The target is the DUF6455 domain-containing protein from Alphaproteobacteria: MMTGTTHKLGDTRRHYWLAVGMADISGADLQRALEEGRITHGDWAGMVERCRGCNWADGCDCWMQTQSAGEATVPRACPNAEMFDAVIGSQSDA
The starting binder is a nanobody, numbered here sequentially along the chain shown: EVKLVESGGGLVQPGGSLRLSCAASGSLSNYVFMGWYRQTPGKQRDLVADIYLFGDLYYGDSVKGRFTISRDNTKNTVYLQMNSLKPEDTAVYYCYGSDRKRNEYWGQGTQVTVSS

In silico complex, binder last:
């Protein structure tokens, strides 16, 4: 239980959107990864929390709007880049 | 056409319970989040509860511990179990969903009235 510490975090709905959108654009099949136990719901909650702390959210949003394929590489500015890479790497080779 | 259809509203005494249902016209996986808002006359709609694509939940402070949002993916239905109802919970309850393209969808609303 956190004891009274509150960070100024981004809106949960927005960052849920950004994380789902990044998965879609990069080809990370989060639904399958959750179903197969390759990530946990706790891992996903952590991804959303990290996204809420991101200083690059507006840039992330704009960048995603310029992507048209599900095969873009996750930008290193994304705080969840390593997790998305891990999910993608645990899928069949594309 | 996307369609959200609410049911389960009604008149109930204080301390009573109701369960609202919201049937979606497609897979619940089409929505990044779904949930419930409520509106009393002359006031803005208030967020009551959300359920997100991967099962994360959020509740408004005034309903936390009394209301439970859930879903059944096989029936494409989201539920709001409302327990320990108070007169302050009297409102029109709207089902709401937002898809992966940020389009918003609203149900027609169902009236919940808590009165002795």
């Amino acid at each position: 239980m956190m004891t009274g510490t509150t960070h100024k975090l981004g809106d949960t709905r927005r960052h849920y959107w950004l994380a789902v959108g990044m998965a879609d654009i990069s080809g990370a099949d989060l639904q399958r990864a959750l179903e197969e136990g390759r990530i946990t719901h706790g891992d996903w909650a952590g991804m959303v929390e990290r996204c809420r702390g991101c200083n690059w959210a507006d840039g992330c949003d704009c960048w995603m709007q310029t992507q048209s394929a599900g095969e873009a590489t996750v930008p290193r500015a994304c705080p969840n880049a390593e997790m998305f890479d891990a999910v993608i790497g645990s899928q069949s080779d594309a | 056409e996307v369609k959200l259809v609410e049911s389960g509203g009604g008149l109930v005494q204080p301390g009573g319970s109701l369960r609202l249902s919201c049937a979606a016209s497609g897979s619940l996986s089409n929505y990044v989040f779904m949930g419930w808002y409520r509106q009393t006359p002359g006031k803005q709609r208030d967020l009551v509860a959300d359920i997100y694509l991967f099962g994360d939940l959020y509740y408004g402070d005034s309903v936390k511990g009394r209301f439970t949002i859930s879903r059944d993916n096989t029936k494409n239905t989201v539920y709001l179990q409302m327990n320990s109802l108070k007169p302050e919970d009297t409102a029109v309850y709207y089902c709401y969903g937002s898809d992966r393209k940020r389009n918003e969808y609203w149900g027609q609303g169902t009236q919940v009235t808590v009165s002795s």
All structures and binding effects described here are computed predictions; none has been measured.

The first design carries two mutations in CDR3, Arg100Trp and Lys101Tyr. It ranks higher than the starting nanobody and becomes the incumbent, with both changes carried forward. Arg100 had formed a salt bridge with the target's Asp24. Trp100 gives that up and lies instead against target residues Leu30, Gln31, Leu34 and Trp44. Next to it, Lys101 had only grazed the target's Trp17, while Tyr101 makes light contact with Val20, Asp24, Asp29 and Gln31. The whole binder also shifts, and its Asn30 gains a hydrogen bond to the target's Gln31. A likely reason for the gain is that a large aromatic ring suits this mostly nonpolar patch better than a charged chain does, though the two mutations came together and share the credit.

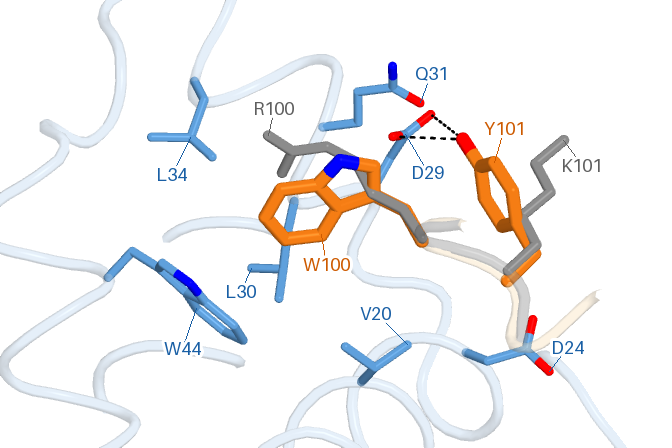
Arg100Trp and Lys101Tyr, with the old side chains in gray, the new ones in orange and target residues including Asp24, Leu30, Leu34 and Trp44 in blue; the old binder is laid onto the new pose. Throughout, dashed lines are the polar contacts of just the one model drawn; the description keeps to bonds found in a majority of the models.

The next design combines Tyr58Phe in CDR2 with Tyr101Thr in CDR3. It scores below the incumbent, which stays as it was. Residue 58 packs against the target's Leu9 with or without its hydroxyl group, so the contact there hardly changes. At position 101 the light touches on Val20, Asp24, Asp29 and Gln31 disappear, and Thr101 has no steady contact with the target. Threonine is much smaller than tyrosine, which may be why it falls short, but the pairing leaves the share of each mutation open.

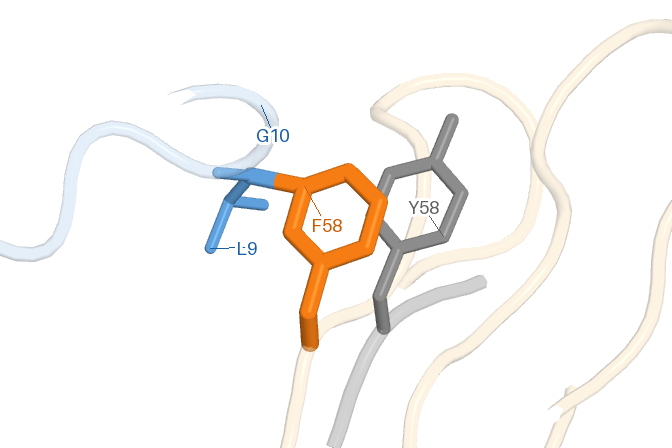
Tyr58Phe beside target residues Leu9 and Gly10.

Phe33Asp in CDR1 is now tried together with Arg102His in CDR3. This design ranks far lower than the incumbent, and neither change is kept. In the incumbent, Phe33 packs against the target's Arg13 and Trp17, and Arg102 lies along Trp17, Val20 and Gly21. With both replaced, the prediction no longer settles on a trustworthy placement of the binder, so no new contacts can be read. Aspartate could in principle attract Arg13, but it is small and charged and offers no aromatic surface to Trp17, which is one plausible cause of the loss.

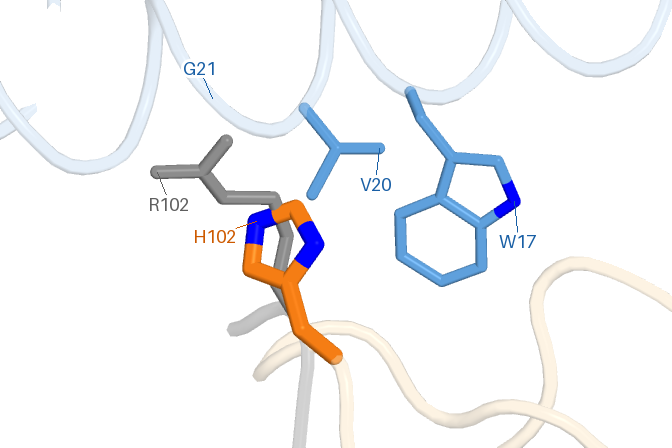
Arg102His near target residues Trp17, Val20 and Gly21.

Another design joins Ser29Asp in CDR1 to Ser98Ile in CDR3. It is predicted to stabilize the complex relative to the incumbent, and takes its place with both mutations. Position 29 touches the target's Gln31 only lightly before and after. Position 98 changes more: Ser98 merely brushed the target's Trp17, whereas Ile98 packs against it. Leu53 also gains a hydrogen bond from its backbone to Tyr16, while Tyr58 loses its packing on Leu9. The larger, nonpolar isoleucine probably suits the face of a tryptophan better than serine does, although Ser29Asp is not separated from it.

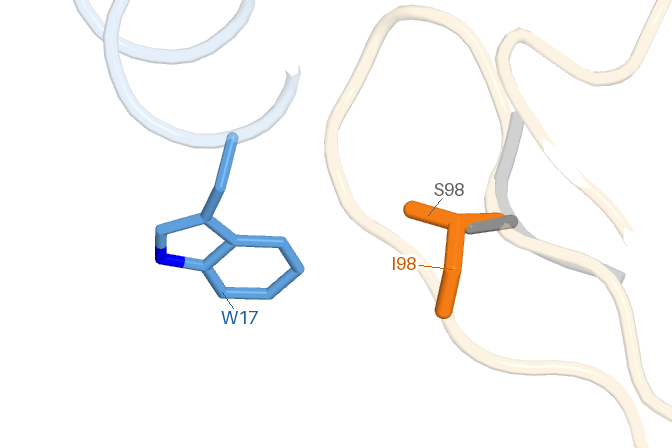
Ser98Ile against the target's Trp17.

Two CDR2 mutations follow, Phe54Leu and Asp56Glu. The design scores above the incumbent and replaces it, keeping both. Phe54 had packed against the target's Leu34, His41 and Trp44. Leu54 packs on Tyr16, Trp44 and Ala45, and its backbone forms a hydrogen bond to Tyr16, taking over from the one Leu53 had made. Asp56 had no steady contact, but Glu56 hydrogen-bonds to and packs on Thr12 and forms a salt bridge with Arg52. Nearby, Tyr101 now packs on Asp29 and Gln31 and gains a hydrogen bond to Gln31. The extra length of glutamate likely helps it reach the positively charged Arg52; how much Leu54 adds is not isolated.

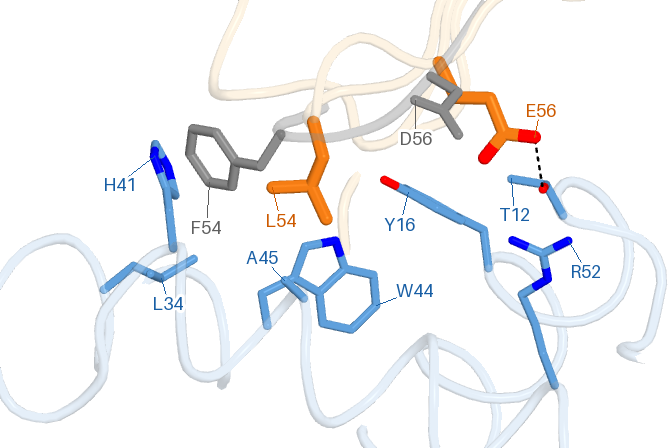
Phe54Leu and Asp56Glu among target residues Thr12, Tyr16, Trp44, Ala45 and Arg52.

In the next design, Phe33Thr in CDR1 accompanies Asp50Gly in CDR2. It ranks lower, and the incumbent stands. Phe33 had been packing on the target's Arg13 and Tyr16; Thr33 packs on Trp17 instead. Asp50 had held a salt bridge with Arg13, and Gly50 has no steady contact at all. The binder shifts, gaining hydrogen bonds from Asp29 to His41 and from Tyr52 to Trp17, but losing those from Asn30 to Gln31 and from Tyr37 to Arg13. Since glycine has no side chain to carry a charge, the lost pairing with Arg13 probably contributes.

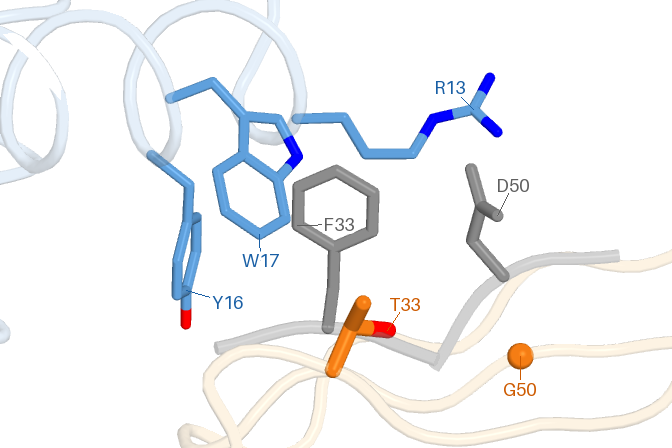
Phe33Thr and Asp50Gly near target residues Arg13, Tyr16 and Trp17.

Asp29Ser and Trp100Arg, in CDR1 and CDR3, return both positions to their starting residues. The result scores below the incumbent and is set aside. Residue 29 makes only faint contact either way, moving from the target's His41 to Gln31. Arg100 recovers its salt bridge with Asp24 but abandons Leu30, Gln31, Leu34 and Trp44. The binder shifts again, and the hydrogen bonds from Asn30 to Gln31 and from Tyr37 to Arg13 are lost. One salt bridge apparently does not make up for the broad packing of tryptophan, though the accompanying change at position 29 leaves some doubt.

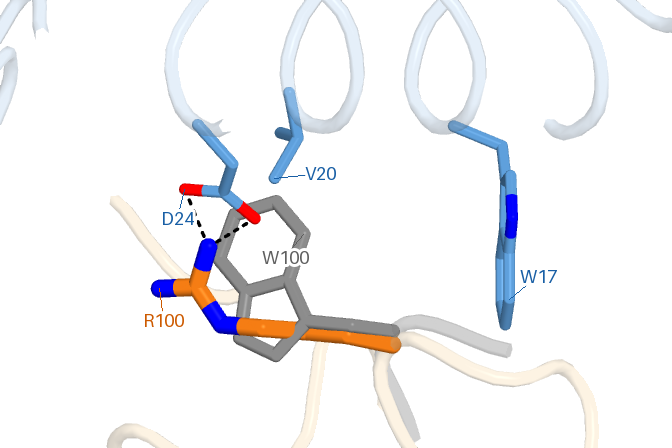
Trp100Arg near target residues Trp17, Val20 and Asp24, with the old binder laid onto the new pose.

Asn30Gln in CDR1 is then paired with Trp100Leu in CDR3. The design is predicted to destabilize the complex by a large margin, so the incumbent remains. Before the change, Asn30 hydrogen-bonds to the target's Gln31, and Trp100 covers Leu30, Gln31, Leu34 and Trp44. Afterward the binder has no reliably predicted position. Leucine is nonpolar like tryptophan but far smaller and not aromatic, so it may leave the patch poorly covered; the longer side chain at position 30 could matter as well.

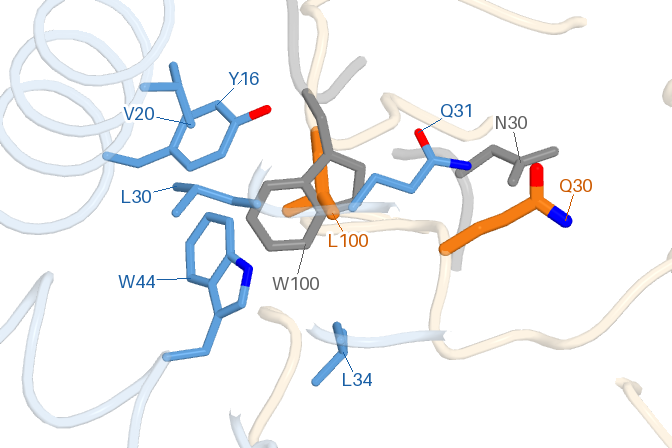
Trp100Leu and Asn30Gln beside target residues Leu30, Gln31, Leu34 and Trp44.

A gentler pair comes next, Val32Leu in CDR1 and Trp100Phe in CDR3. This design ranks below the incumbent, which is retained. Leu32 keeps the packing of Val32 on the target's Tyr16 and Val20 and adds Trp44. Phe100 still lies against Leu30, Gln31, Leu34 and Trp44, so the contacts at the mutated positions do not explain the drop. Elsewhere, both Asn30 and Tyr101 lose their hydrogen bonds to Gln31, while Tyr52 gains one to Arg13. The smaller ring of phenylalanine may fill the patch less well, but this remains a guess.

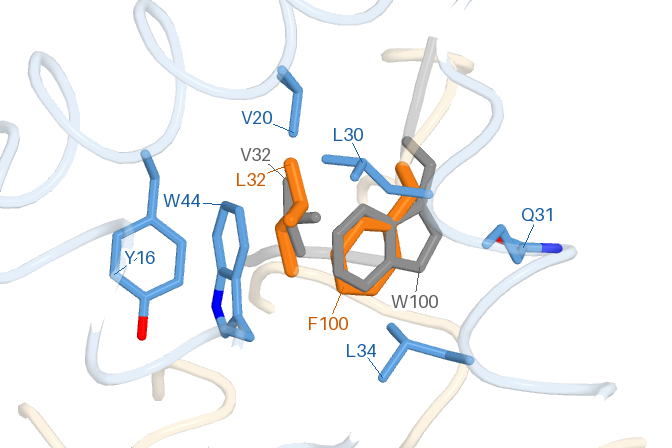
Trp100Phe and Val32Leu beside target residues Tyr16, Val20, Leu34 and Trp44.

Leu54Thr in CDR2 and Arg102Asp in CDR3 make up the following design. It scores far below the incumbent, and both mutations are dropped. Leu54 had packed on the target's Tyr16, Trp44 and Ala45, with its backbone hydrogen-bonded to Tyr16. The side chain of Arg102 had hydrogen-bonded to the backbone of Trp17 while packing on Trp17, Val20 and Gly21. No dependable pose replaces these contacts. Aspartate is shorter than arginine and opposite in charge, so it is unlikely to substitute for it, but Leu54Thr may be equally responsible.

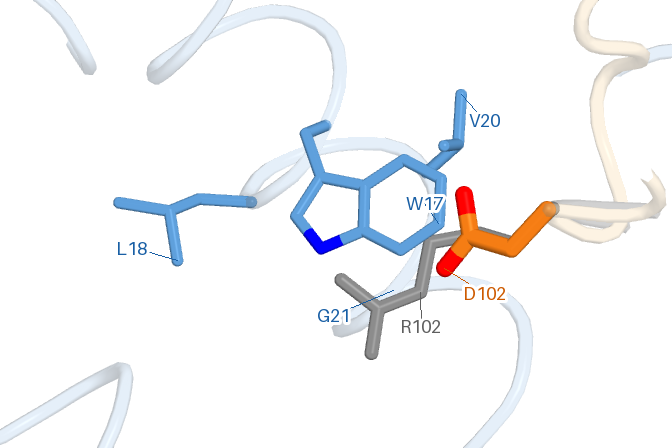
Arg102Asp, laid onto the earlier design's pose, near target residues Trp17, Leu18, Val20 and Gly21.

Leu54Phe, which restores the starting residue in CDR2, is combined with Arg102His in CDR3. The design ranks lower than the incumbent and goes no further. Phe54 packs on the target's His41 and Trp44 but loses Tyr16, Ala45 and the backbone hydrogen bond; Leu53 makes a backbone hydrogen bond to Tyr16 instead. His102 keeps the hydrogen bond to the backbone of Trp17, adds another to Trp17, and extends its packing to Asp24. Since histidine holds its contacts so well, the altered packing at position 54 is the likelier weakness, although the pair cannot prove it.

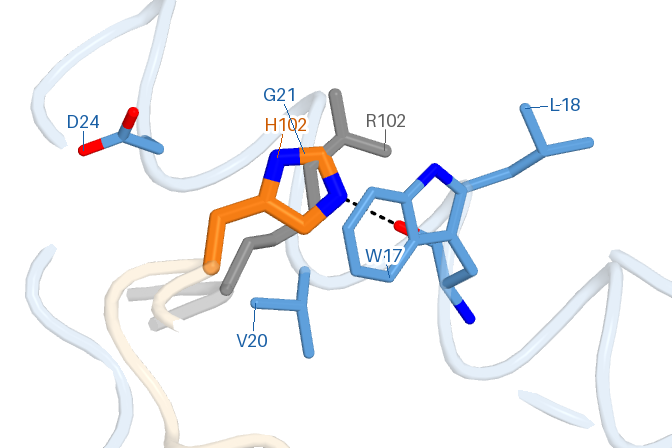
Arg102His near target residues Trp17, Val20, Gly21 and Asp24.

Leu54Asp in CDR2 is joined by Tyr96Arg in CDR3. The pair is predicted to destabilize the complex strongly, and the incumbent is unchanged. It had relied on Leu54 against the target's Tyr16, Trp44 and Ala45, and on a hydrogen bond from Tyr96 to Arg13. With both residues altered, the binder can no longer be placed with confidence. A charged aspartate is a poor match for the nonpolar surface that leucine covered, which probably accounts for part of the loss.

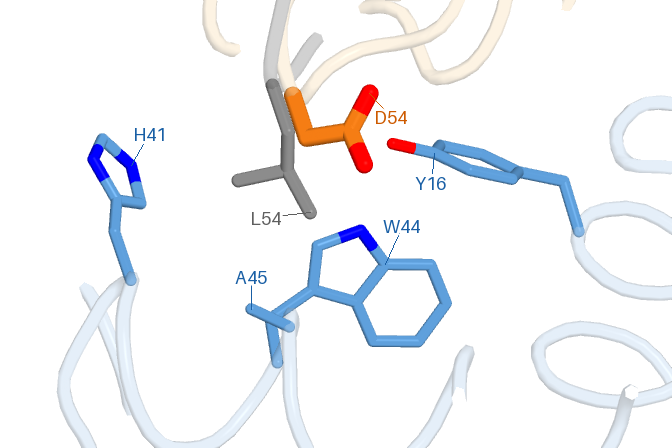
Leu54Asp, laid onto the earlier design's pose, near target residues Tyr16, His41, Trp44 and Ala45.

Next come Asn30Ile in CDR1 and Tyr52Ser in CDR2. Together they score below the incumbent and are not adopted. Ile30 packs on the target's Gln31 but cannot replace the hydrogen bond made by the side chain of asparagine. Tyr52 had packed on Thr12, Arg13 and Tyr16, while Ser52 keeps only Tyr16, to which it also hydrogen-bonds. Tyr37 and Tyr96 both lose their hydrogen bonds to Arg13. The small serine probably covers too little of the surface that tyrosine did, with the change at position 30 a possible second cause.

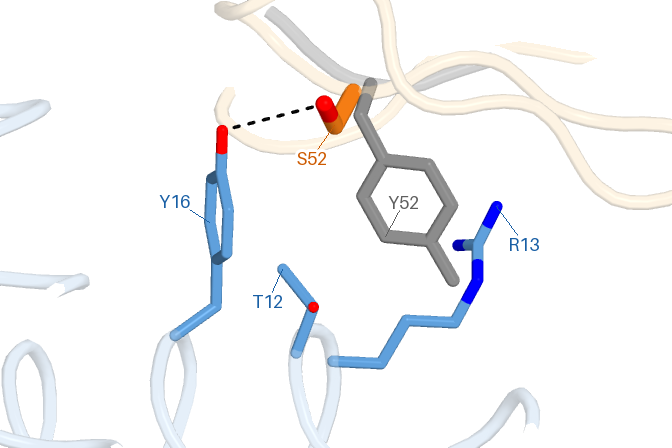
Tyr52Ser near target residues Thr12, Arg13 and Tyr16.

Glu56Arg in CDR2 is tested alongside Ile98Tyr in CDR3. This design ranks far below the incumbent, which holds its place. Glu56 had packed on and hydrogen-bonded to the target's Thr12 and formed a salt bridge with Arg52, while Ile98 had packed on Trp17. Neither arrangement can be traced in the new design, whose pose is not reliable. Arginine at position 56 would set two positive charges near each other, a likely source of trouble, but the bulkier tyrosine at position 98 is not cleared.

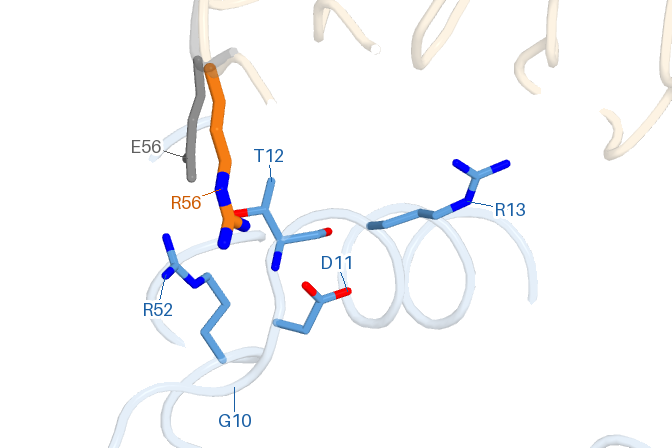
Glu56Arg, laid onto the earlier design's pose, near target residues Thr12, Arg13 and Arg52.

Leu54Ile in CDR2 and Tyr96Asp in CDR3 form another pair. The design scores far below the incumbent, and neither mutation is kept. The contacts at stake are Leu54 on the target's Tyr16, Trp44 and Ala45, and the hydrogen bond from Tyr96 to Arg13. Again no trustworthy pose emerges. The earlier contacts do not explain so large a loss: isoleucine resembles leucine in size and polarity, and aspartate is opposite in charge to Arg13.

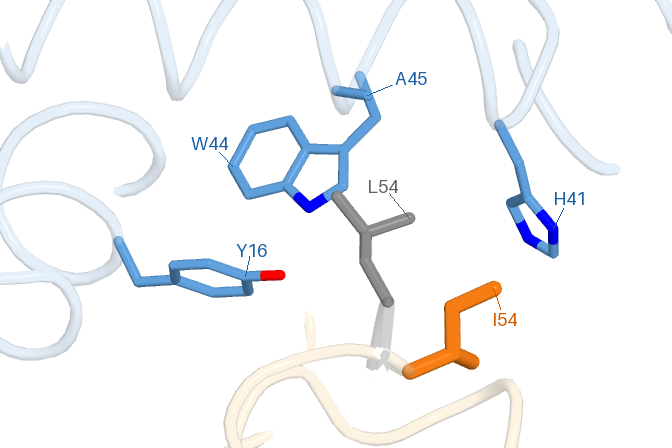
Leu54Ile, laid onto the earlier design's pose, near target residues Tyr16, His41, Trp44 and Ala45.

Leu54Phe returns, this time with Tyr101Lys, the starting residue in CDR3. The design ranks lower than the incumbent, which keeps both of its own residues. Phe54 packs on the target's Leu34, His41 and Trp44, without the backbone hydrogen bond to Tyr16. Lys101 only skims Val20 and Asp24, whereas Tyr101 had packed on and hydrogen-bonded to Asp29 and Gln31. Trp100 also loses its contact with Trp44. Lysine lacks an aromatic ring to lay on these residues, which may explain part of the drop.

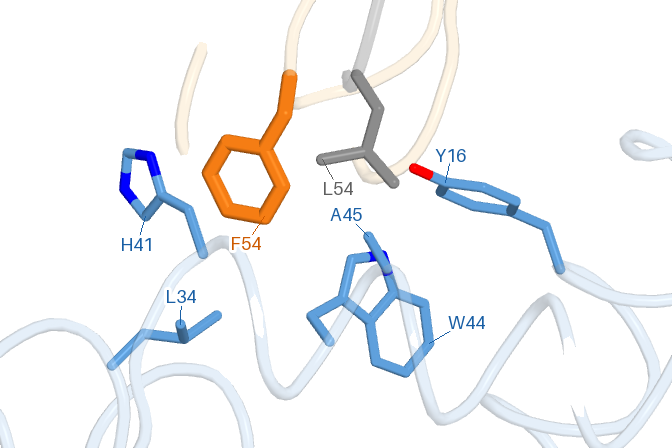
Leu54Phe near target residues Tyr16, Leu34, His41, Trp44 and Ala45.

The best design overall is therefore the incumbent that gained Phe54Leu and Asp56Glu. It also carries Ser29Asp, Ser98Ile, Arg100Trp and Lys101Tyr, and it ranks far above the starting nanobody, with moderate confidence in its predicted interface: EVKLVESGGGLVQPGGSLRLSCAASGSLDNYVFMGWYRQTPGKQRDLVADIYLLGELYYGDSVKGRFTISRDNTKNTVYLQMNSLKPEDTAVYYCYGIDWYRNEYWGQGTQVTVSS

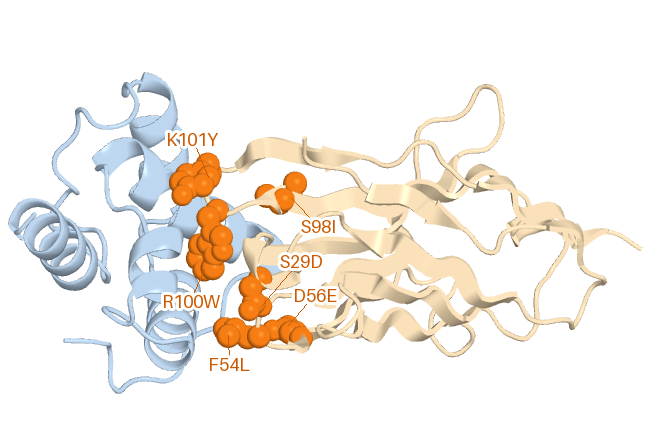
The whole final complex, with the target in pale blue, the binder in pale orange and the side chains that differ from the start as orange spheres.

What this target seems to want, as far as the predictions go, is a binder with broad nonpolar and aromatic contacts, framed by a few well-placed charges and hydrogen bonds. Because mutations were always made in pairs, each lesson about a single position is provisional.

In CDR3, the predictions favor tryptophan at position 100, over the target's Leu30, Gln31, Leu34 and Trp44; arginine, leucine and phenylalanine all appear in lower-ranked designs. Tyrosine suits position 101, where it reaches Asp29 and Gln31, and both threonine and lysine lose that hold. A nonpolar, medium-sized isoleucine is favored at position 98 against Trp17. Arginine at position 102 is worth keeping, with aspartate best avoided; histidine can preserve the contacts, but no design containing it ranks higher.

In CDR2, leucine is the favored residue at position 54. Phenylalanine, threonine, aspartate and even isoleucine all come with losses, so this site looks sensitive for reasons the contacts only partly reveal. Position 56 calls for a negative charge on a side chain long enough to reach Arg52, which favors glutamate and argues against arginine.

The target's Arg13 is a second anchor. Asp50 pairs with its charge, Tyr37 and Tyr96 hydrogen-bond to it, and Phe33 and Tyr52 pack on it. Replacing Phe33 with aspartate or threonine, Asp50 with glycine, Tyr52 with serine, or Tyr96 with arginine or aspartate accompanies a lower rank each time. Asn30 is best left to hydrogen-bond with Gln31, and Val32 gains nothing evident from being enlarged to leucine. Position 29 touches the target too lightly for its preference to be clear.